Q: How does a small helical binder cover a site where oily leucines, methionines and aromatic rings lie among positively charged arginines? The target is a bacterial periplasmic heavy metal sensor.

Target sequence: MTADWRKLLPALLAAFALGAAFGSWAQRLGGPRHRMMPPPPAMIVARLDRELKLDPEQRRAVLELLEARRPAAEGLLKEGFEKMEELRRSVHAEVRVLLRPDQQTKLDAFTERMEARRRKRWGEPKK

Starting binder: SKLEKILEELLEMKEENQEFFDKALDKLKDSSPEFVENVEGNRGYFQDVFDDLIEMVIEALEDAN

Here is the predicted structure of the unmutated complex.
């Protein structure tokens, strides 16, 4: 096989930017909300080592790469979640203005129920 | 009509979001299953937000006549 670990770099960087491929481990360790953030680089490397049988130099290089990229990836993810929350609030406010007071009460109750349901499913997104 | 425009905009945003994740998953198809599962988890969360907003607008349309 002429393919080597360097062909995995674009996939690793994309996974880091999109919230990391640690979802199954994050569920076991910290619950659904932790699937939204990249897992610790050491845990990713351990999984990759088991799957790809990395030599020590490859392990060190992947670990260093993931640690160097982690702050940028976390920042991008936090910005994405913040923009999504801003959209949610903006749409709710736009709809609310169009409603009668009795309908506004129903809207607010609906939103609270859906937000509570999302918190149970995904955890609390921090602002 | 204003609510209908909001609904149409939300549906378009949901489609754009789906296209973004479809392209991302296509680029990651050779990566490990953990990477794919995590991306699909984020996809699921964003889809839940869009679906909740769409349902909210639909209920408002039904109440507003």
């Amino acid at each position: 096989m002429t393919a080597d670990w360097r062909k995995l770099l674009p996939a690793l960087l994309a996974a880091f930017a999109l919230g990391a491929a640690f979802g199954s481990w994050a569920q076991r360790l910290g619950g659904p909300r932790h699937r939204m953030m990249p897992p610790p680089p050491a845990m990713i490397v351990a999984r990759l080592d088991r799957e790809l049988k990395l030599d020590p130099e490859q392990r060190r290089a992947v670990l260093e790469l993931l640690e160097a990229r982690r702050p940028a990836a976390e920042g991008l993810l936090k910005e994405g979640f913040e923009k999504m929350e801003e959209l949610r609030r903006s749409v709710h406010a736009e709809v609310r203005v169009l409603l009668r007071p009795d309908q506004q009460t129903k809207l607010d109750a609906f939103t609270e129920r859906m937000e509570a349901r999302r918190r149970k499913r995904w955890g609390e997104p921090k602002k | 009509s204003k609510l209908e425009k909001i609904l149409e905009e939300l549906l378009e945003m949901k489609e754009e979001n789906q296209e973004f994740f479809d392209k991302a998953l296509d680029k990651l198809k050779d990566s490990s299953p953990e990477f794919v599962e995590n991306v699909e988890g984020n996809r699921g969360y964003f889809q839940d937000v869009f679906d909740d907003l769409i349902e909210m607008v639909i209920e408002a349309l039904e109440d507003a006549n």

A: It has to bury the nonpolar surface while leaving the charges with partners or water. The starting design attempts this with two helices. All structures and binding outcomes here are computed, not measured.

Q: The binder's E34 forms a salt bridge with target R47, while its D52 pairs with R118 and touches M114. Briefly, what does E34->N/D52->W do to binding?

A: It is predicted to impair it. N34 hydrogen-bonds to the backbone of target G31, and W52 lies against R88, F110, T111 and M114. The added packing probably cannot repay the loss of both salt bridges.

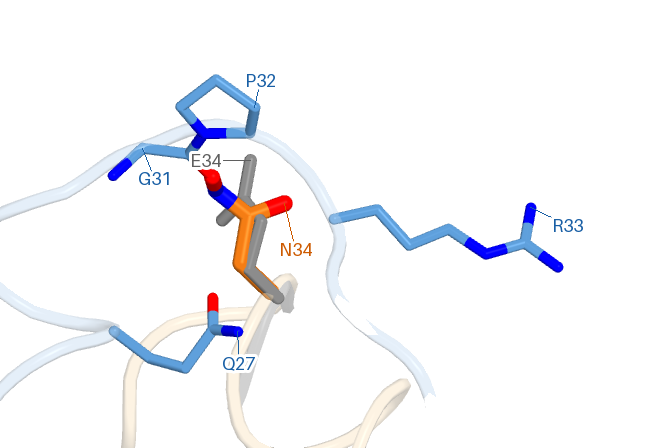
E34->N near target G31 and R33, with the old binder laid onto the new pose; old side chains are gray, new ones orange and target residues blue. In every panel, a dashed line is a polar contact in that particular model; the text goes by what most predictions agree on, which may be fewer bonds.

Q: On the first helix, I6 contacts target E94 and V95, and L10 contacts V91. Is binding preserved in the I6->L/L10->A variant?

A: No, predicted binding falls sharply, and no reliable pose emerges. Alanine may be too short to cover V91, and leucine branches differently from isoleucine, so either could spoil the fit.

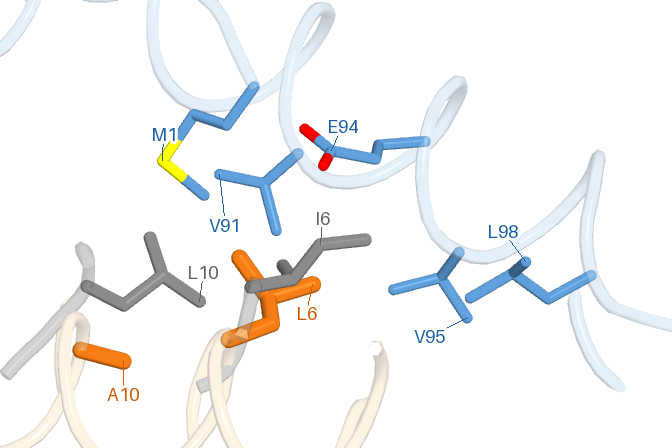
I6->L/L10->A with target V91, E94, V95 and L98.

Q: E55 and E59 both rest on target F110. Would E55->D/E59->Q bind weaker than the starting design, or stronger?

A: Probably neither; the predictions are roughly equal. Both replacements still touch F110, which seems to need neither the full length at 55 nor the charge at 59. The starting design remains the current lead.

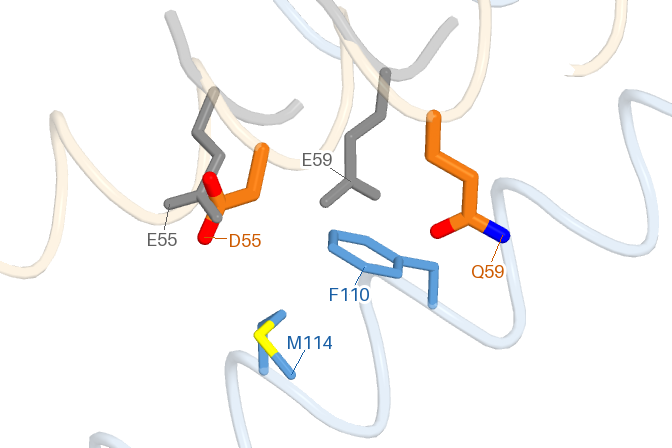
E55->D/E59->Q beside target F110 and M114.

Q: L28 sits against target A11 and A15, and N38 against A21. What does L28->V/N38->M do?

A: It improves predicted binding, and this variant becomes the current lead. The pose shifts: V28 only grazes target A20, while M38 meets F16 and the loop from R35 to P38. Flexible, nonpolar methionine plausibly suits that loop, but neither mutation can be credited alone.

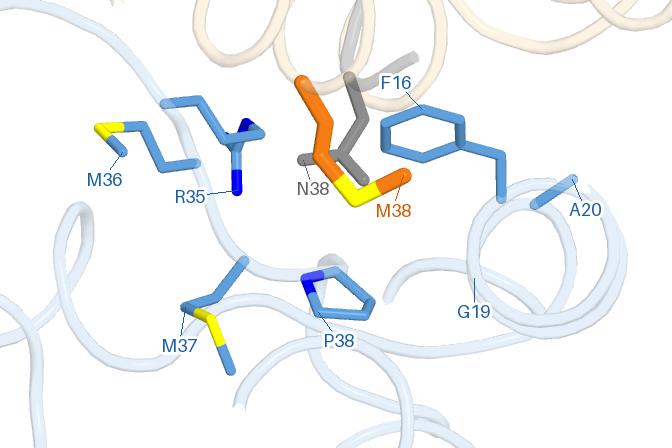
N38->M with target F16 and the R35 to P38 loop.

Q: In this lead, F21 touches target F16, F35 touches G19, P39 and I44, E59 rests on F110, and A60 hardly reaches V95 and L99. Is binding preserved with F21->L/F35->Y/E59->Y/A60->M?

A: Yes, essentially preserved in the model, and the lead stays. L21 keeps F16, while Y35 moves to target G23, S24 and Q27 and hydrogen-bonds to the A20 backbone. Y59 adds K106, and M60 reaches L99, Q103 and L107. Gains and losses may cancel.

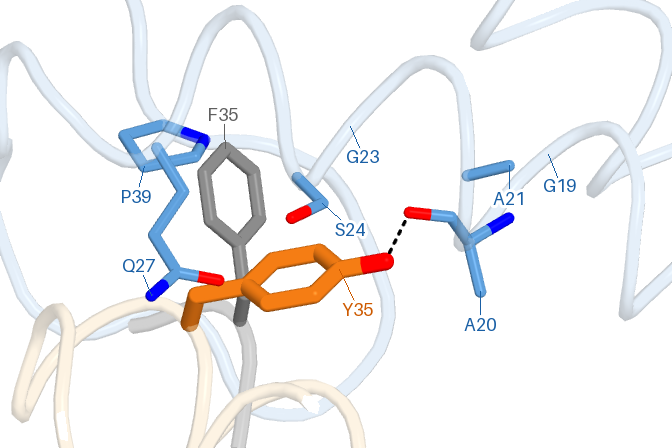
F35->Y near target A20, G23, S24 and Q27.

Q: L3 covers target V95 and L98, while S32, in the binder's loop, has no lasting contact. Would L3->Q/S32->N bind weaker than the current lead, or stronger?

A: Much weaker, the prediction says, with no dependable pose. A polar amide on that oily patch is the likelier cause, although the loop change could contribute.

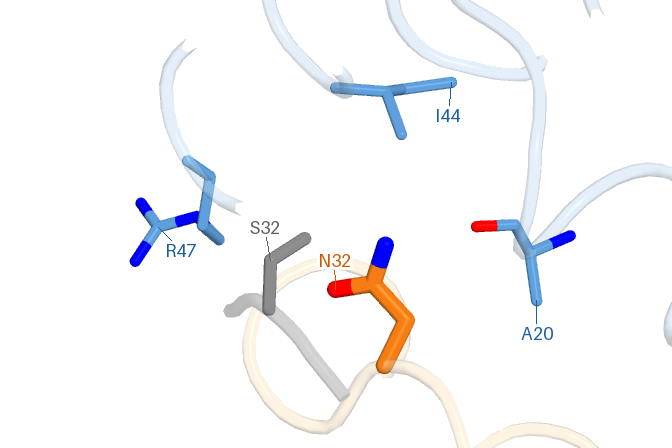
S32->N with target A20, I44 and R47, the variant laid onto the earlier design's pose.

Q: S31 brushes target A20, M38 lies on F16 and the loop, E55 meets F110, and M56 spans V91, H92, V95, L107 and F110. What about S31->M/M38->W/E55->F/M56->V?

A: Predicted binding is badly impaired. M31 contacts A20, F55 keeps F110, and W38 touches target W25, M37 and P38 and hydrogen-bonds to the R35 backbone. V56 touches L107, F110 and M114 but loses V91, H92 and V95. Valine's short reach is a reasonable suspect among the four changes.

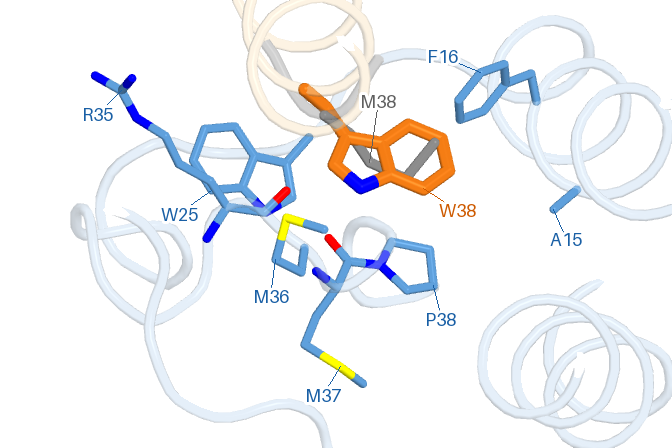
M38->W with target W25 and the R35 to P38 loop.

Q: Does binding survive M38->Q alone, given methionine's contacts with target F16 and R35 through P38?

A: Yes, it is predicted to be about the same, and the lead keeps M38. Q38 retains only target M37, so methionine's broad packing appears dispensable. The earlier gain may owe something to V28 or the shifted pose.

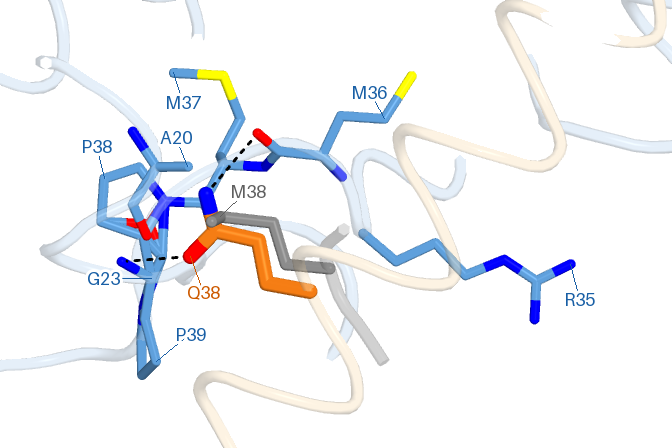
M38->Q beside target M36, M37 and P38.

Q: D52 now pairs with target R117 and R118 and touches M114, and E59 rests on F110. Would D52->Y/E59->R bind weaker or stronger?

A: Weaker, most likely, going by the model. Y52 packs against target R88, F110, M114 and R118 and hydrogen-bonds to E115, but the salt bridges are gone. R59 keeps F110 while bringing positive charge near R113. Both changes seem poorly matched to an arginine-rich helix.

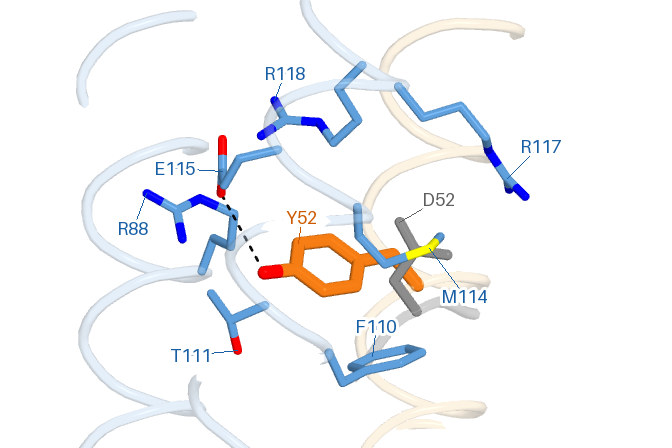
D52->Y among target R88, M114, E115, R117 and R118.

Q: E16 touches target W5 and pairs with R6, A24 touches F16, E37 pairs with R35, and D52 with R117 and R118. What does E16->L/A24->G/E37->D/D52->R do to binding?

A: It greatly impairs predicted binding, leaving no trustworthy pose. R52 would face two arginines, L16 cannot form a salt bridge, and glycine tends to loosen helices. Any of these could be responsible.

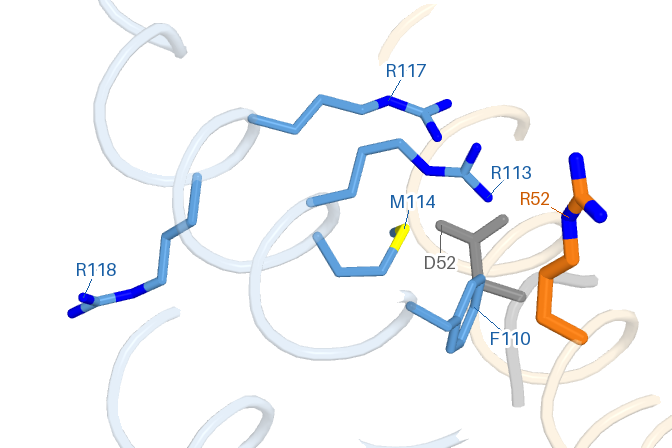
D52->R near target R113, R117 and R118.

Q: E34 pairs with target R47 and touches R35, P39 and M43, and E37 pairs with R35. F50 contacts W5, M84 and L87, and L53 contacts R88 and V91. Is binding preserved with E34->K/E37->I/F50->K/L53->A?

A: No, it is heavily reduced in the prediction, and the pose is uncertain. The variant removes two acids facing arginines, puts a charge on a nonpolar patch and shortens a packing residue, so there are several plausible causes.

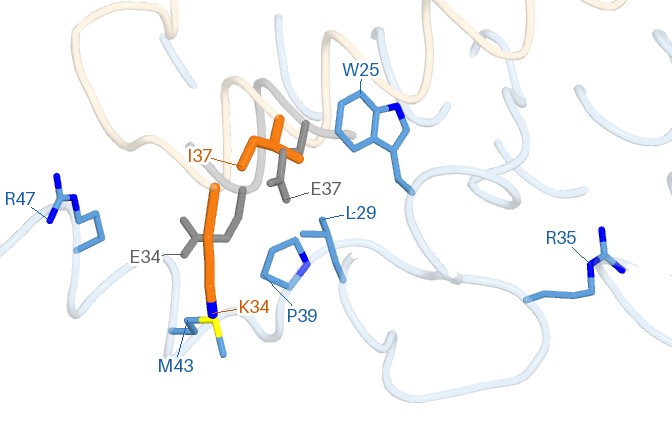
E34->K/E37->I with target R35, P39, M43 and R47.

Q: G41 scarcely meets target R35, M36 and W122, while L53 lies on R88 and V91. Would G41->Y/L53->M bind weaker or stronger?

A: Probably neither; modelled binding is about level, so the lead stands. Y41 packs against all three neighbors and hydrogen-bonds to the W122 backbone. M53 keeps leucine's partners and adds target L87. The contacts do not explain why this brings no gain.

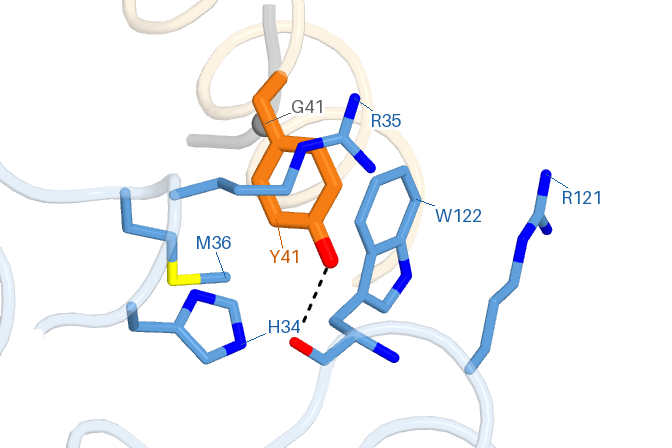
G41->Y with target R35, M36 and W122.

Q: F35 touches target G19, P39 and I44. D48 pairs with R121, hydrogen-bonds to W122 and touches R118. V49 meets M84 and R118, and L53 meets R88 and V91. What is the effect of F35->W/D48->E/V49->I/L53->Y?

A: A large predicted loss, with no convincing pose. Every replacement is bigger than the original, so together they may crowd a closely fitted face.

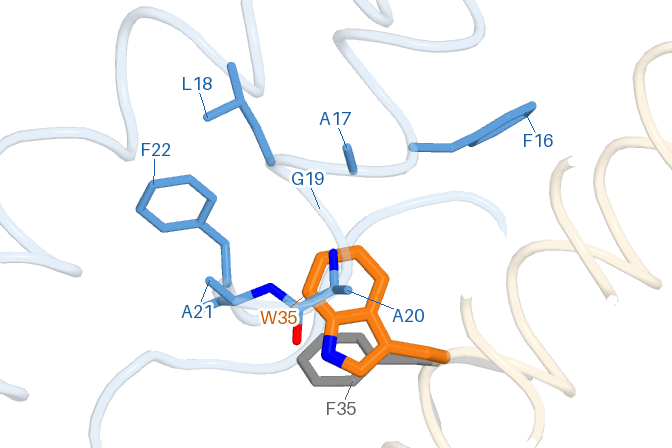
F35->W near target F16 through F22, the variant laid onto the earlier design's pose.

Q: F46 sits against target L12, F81 and M84. Is binding preserved in the F46->Y variant?

A: Preserved and improved, by prediction, making this the current lead. Y46 keeps the same partners, so the contacts offer no clear explanation. Tyrosine retains the ring and adds a hydroxyl, which might suit a partly polar edge of this patch.

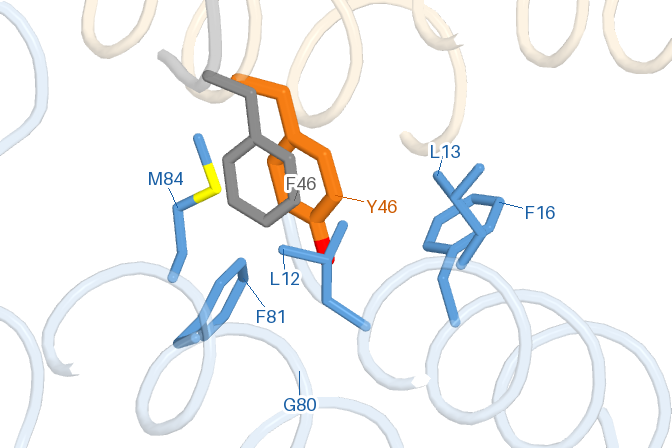
F46->Y with target L12, G80, F81 and M84.

Q: The binder's M13 contacts target W5 and L87. Would M13->K bind weaker than the new lead, or stronger?

A: Probably neither; the two are computed to be roughly equal, and the lead is unchanged. K13 merely skims target M1, suggesting that methionine's packing here contributes little.

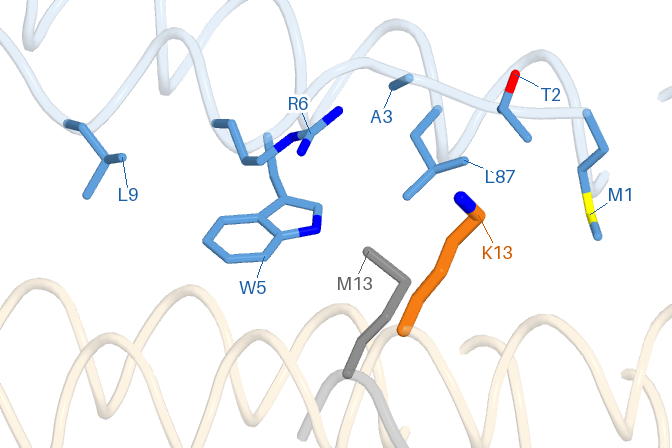
M13->K near target M1, W5, R6 and L87.

Q: E9 has no consistent contact, M13 touches target W5 and L87, F20 touches L13 and F16, and Y45 touches M36, F81 and W122. What does E9->S/M13->K/F20->G/Y45->W do?

A: It improves predicted binding and becomes the current lead, in a shifted pose. W45 keeps tyrosine's partners and adds target M84. S9 still lacks a steady partner, G20 barely reaches P10, and K13 packs against L87 and R6 despite sharing R6's charge. Tryptophan's broader ring may fill its site better, but the shift could matter too. Only M13->K appears separately, and it makes little difference alone.

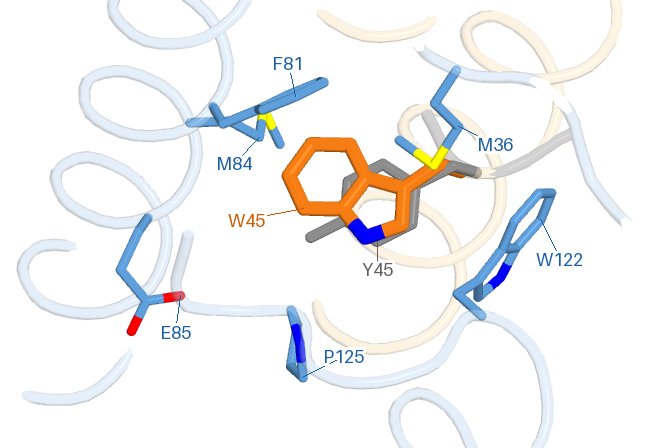
Y45->W among target M36, F81, M84 and W122.

Q: G41 lightly touches target R35, M36 and W122, while N42 packs against M36 and hydrogen-bonds to its backbone. Is binding preserved with G41->M/N42->F?

A: No, predicted binding drops steeply. M41 packs against glycine's neighbors and F42 against target M36, L77 and F81, but the hydrogen bond disappears. The pose moves, and binder E34 loses target P39 and M43. Since position 41 accepts tyrosine in another variant, losing asparagine is the likelier problem.

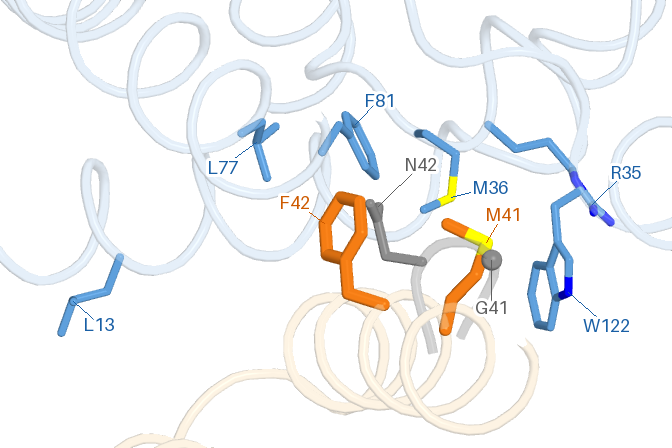
G41->M/N42->F with target R35, M36, L77, F81 and W122.

Q: Which design comes out best overall?

A: The one carrying E9->S/M13->K/F20->G/L28->V/N38->M/Y45->W/F46->Y. It is predicted to bind far better than the start, with a confidently modelled interface in which Y46 also hydrogen-bonds to the backbone of target G80.

Final binder: SKLEKILESLLEKKEENQEGFDKALDKVKDSSPEFVEMVEGNRGWYQDVFDDLIEMVIEALEDAN

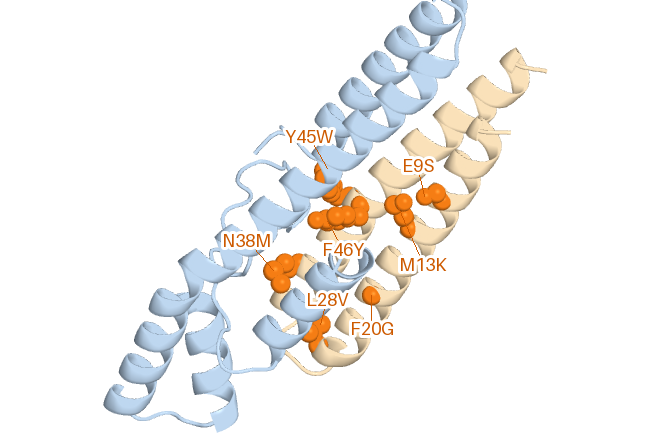
The final complex, with the target pale blue, the binder pale orange and side chains that differ from the start as orange spheres.

Q: What does this target want from a binder?

A: The predictions favor a nonpolar face bordered by acids. Binder L3, I6, L10, L53 and M56 cover the target's helix around V91, V95 and L98, while W45, Y46 and F50 bring aromatic rings to the region of F81, M84 and L87. Binder E34, E37, D48 and D52 pair with target R47, R35, R121 and R117/R118 respectively, and N42 supplies a hydrogen bond to the M36 backbone. Positions 13, 38, 55 and 59 tolerate some variety.

Most of the warnings come from combined mutations, so they are inferences. The predictions argue against shortening the nonpolar residues at 10 and 56, making 3 or 50 polar, replacing D52 with a ring or a positive charge, and enlarging several packed residues together. They also discourage trading a salt bridge or backbone hydrogen bond for extra bulk.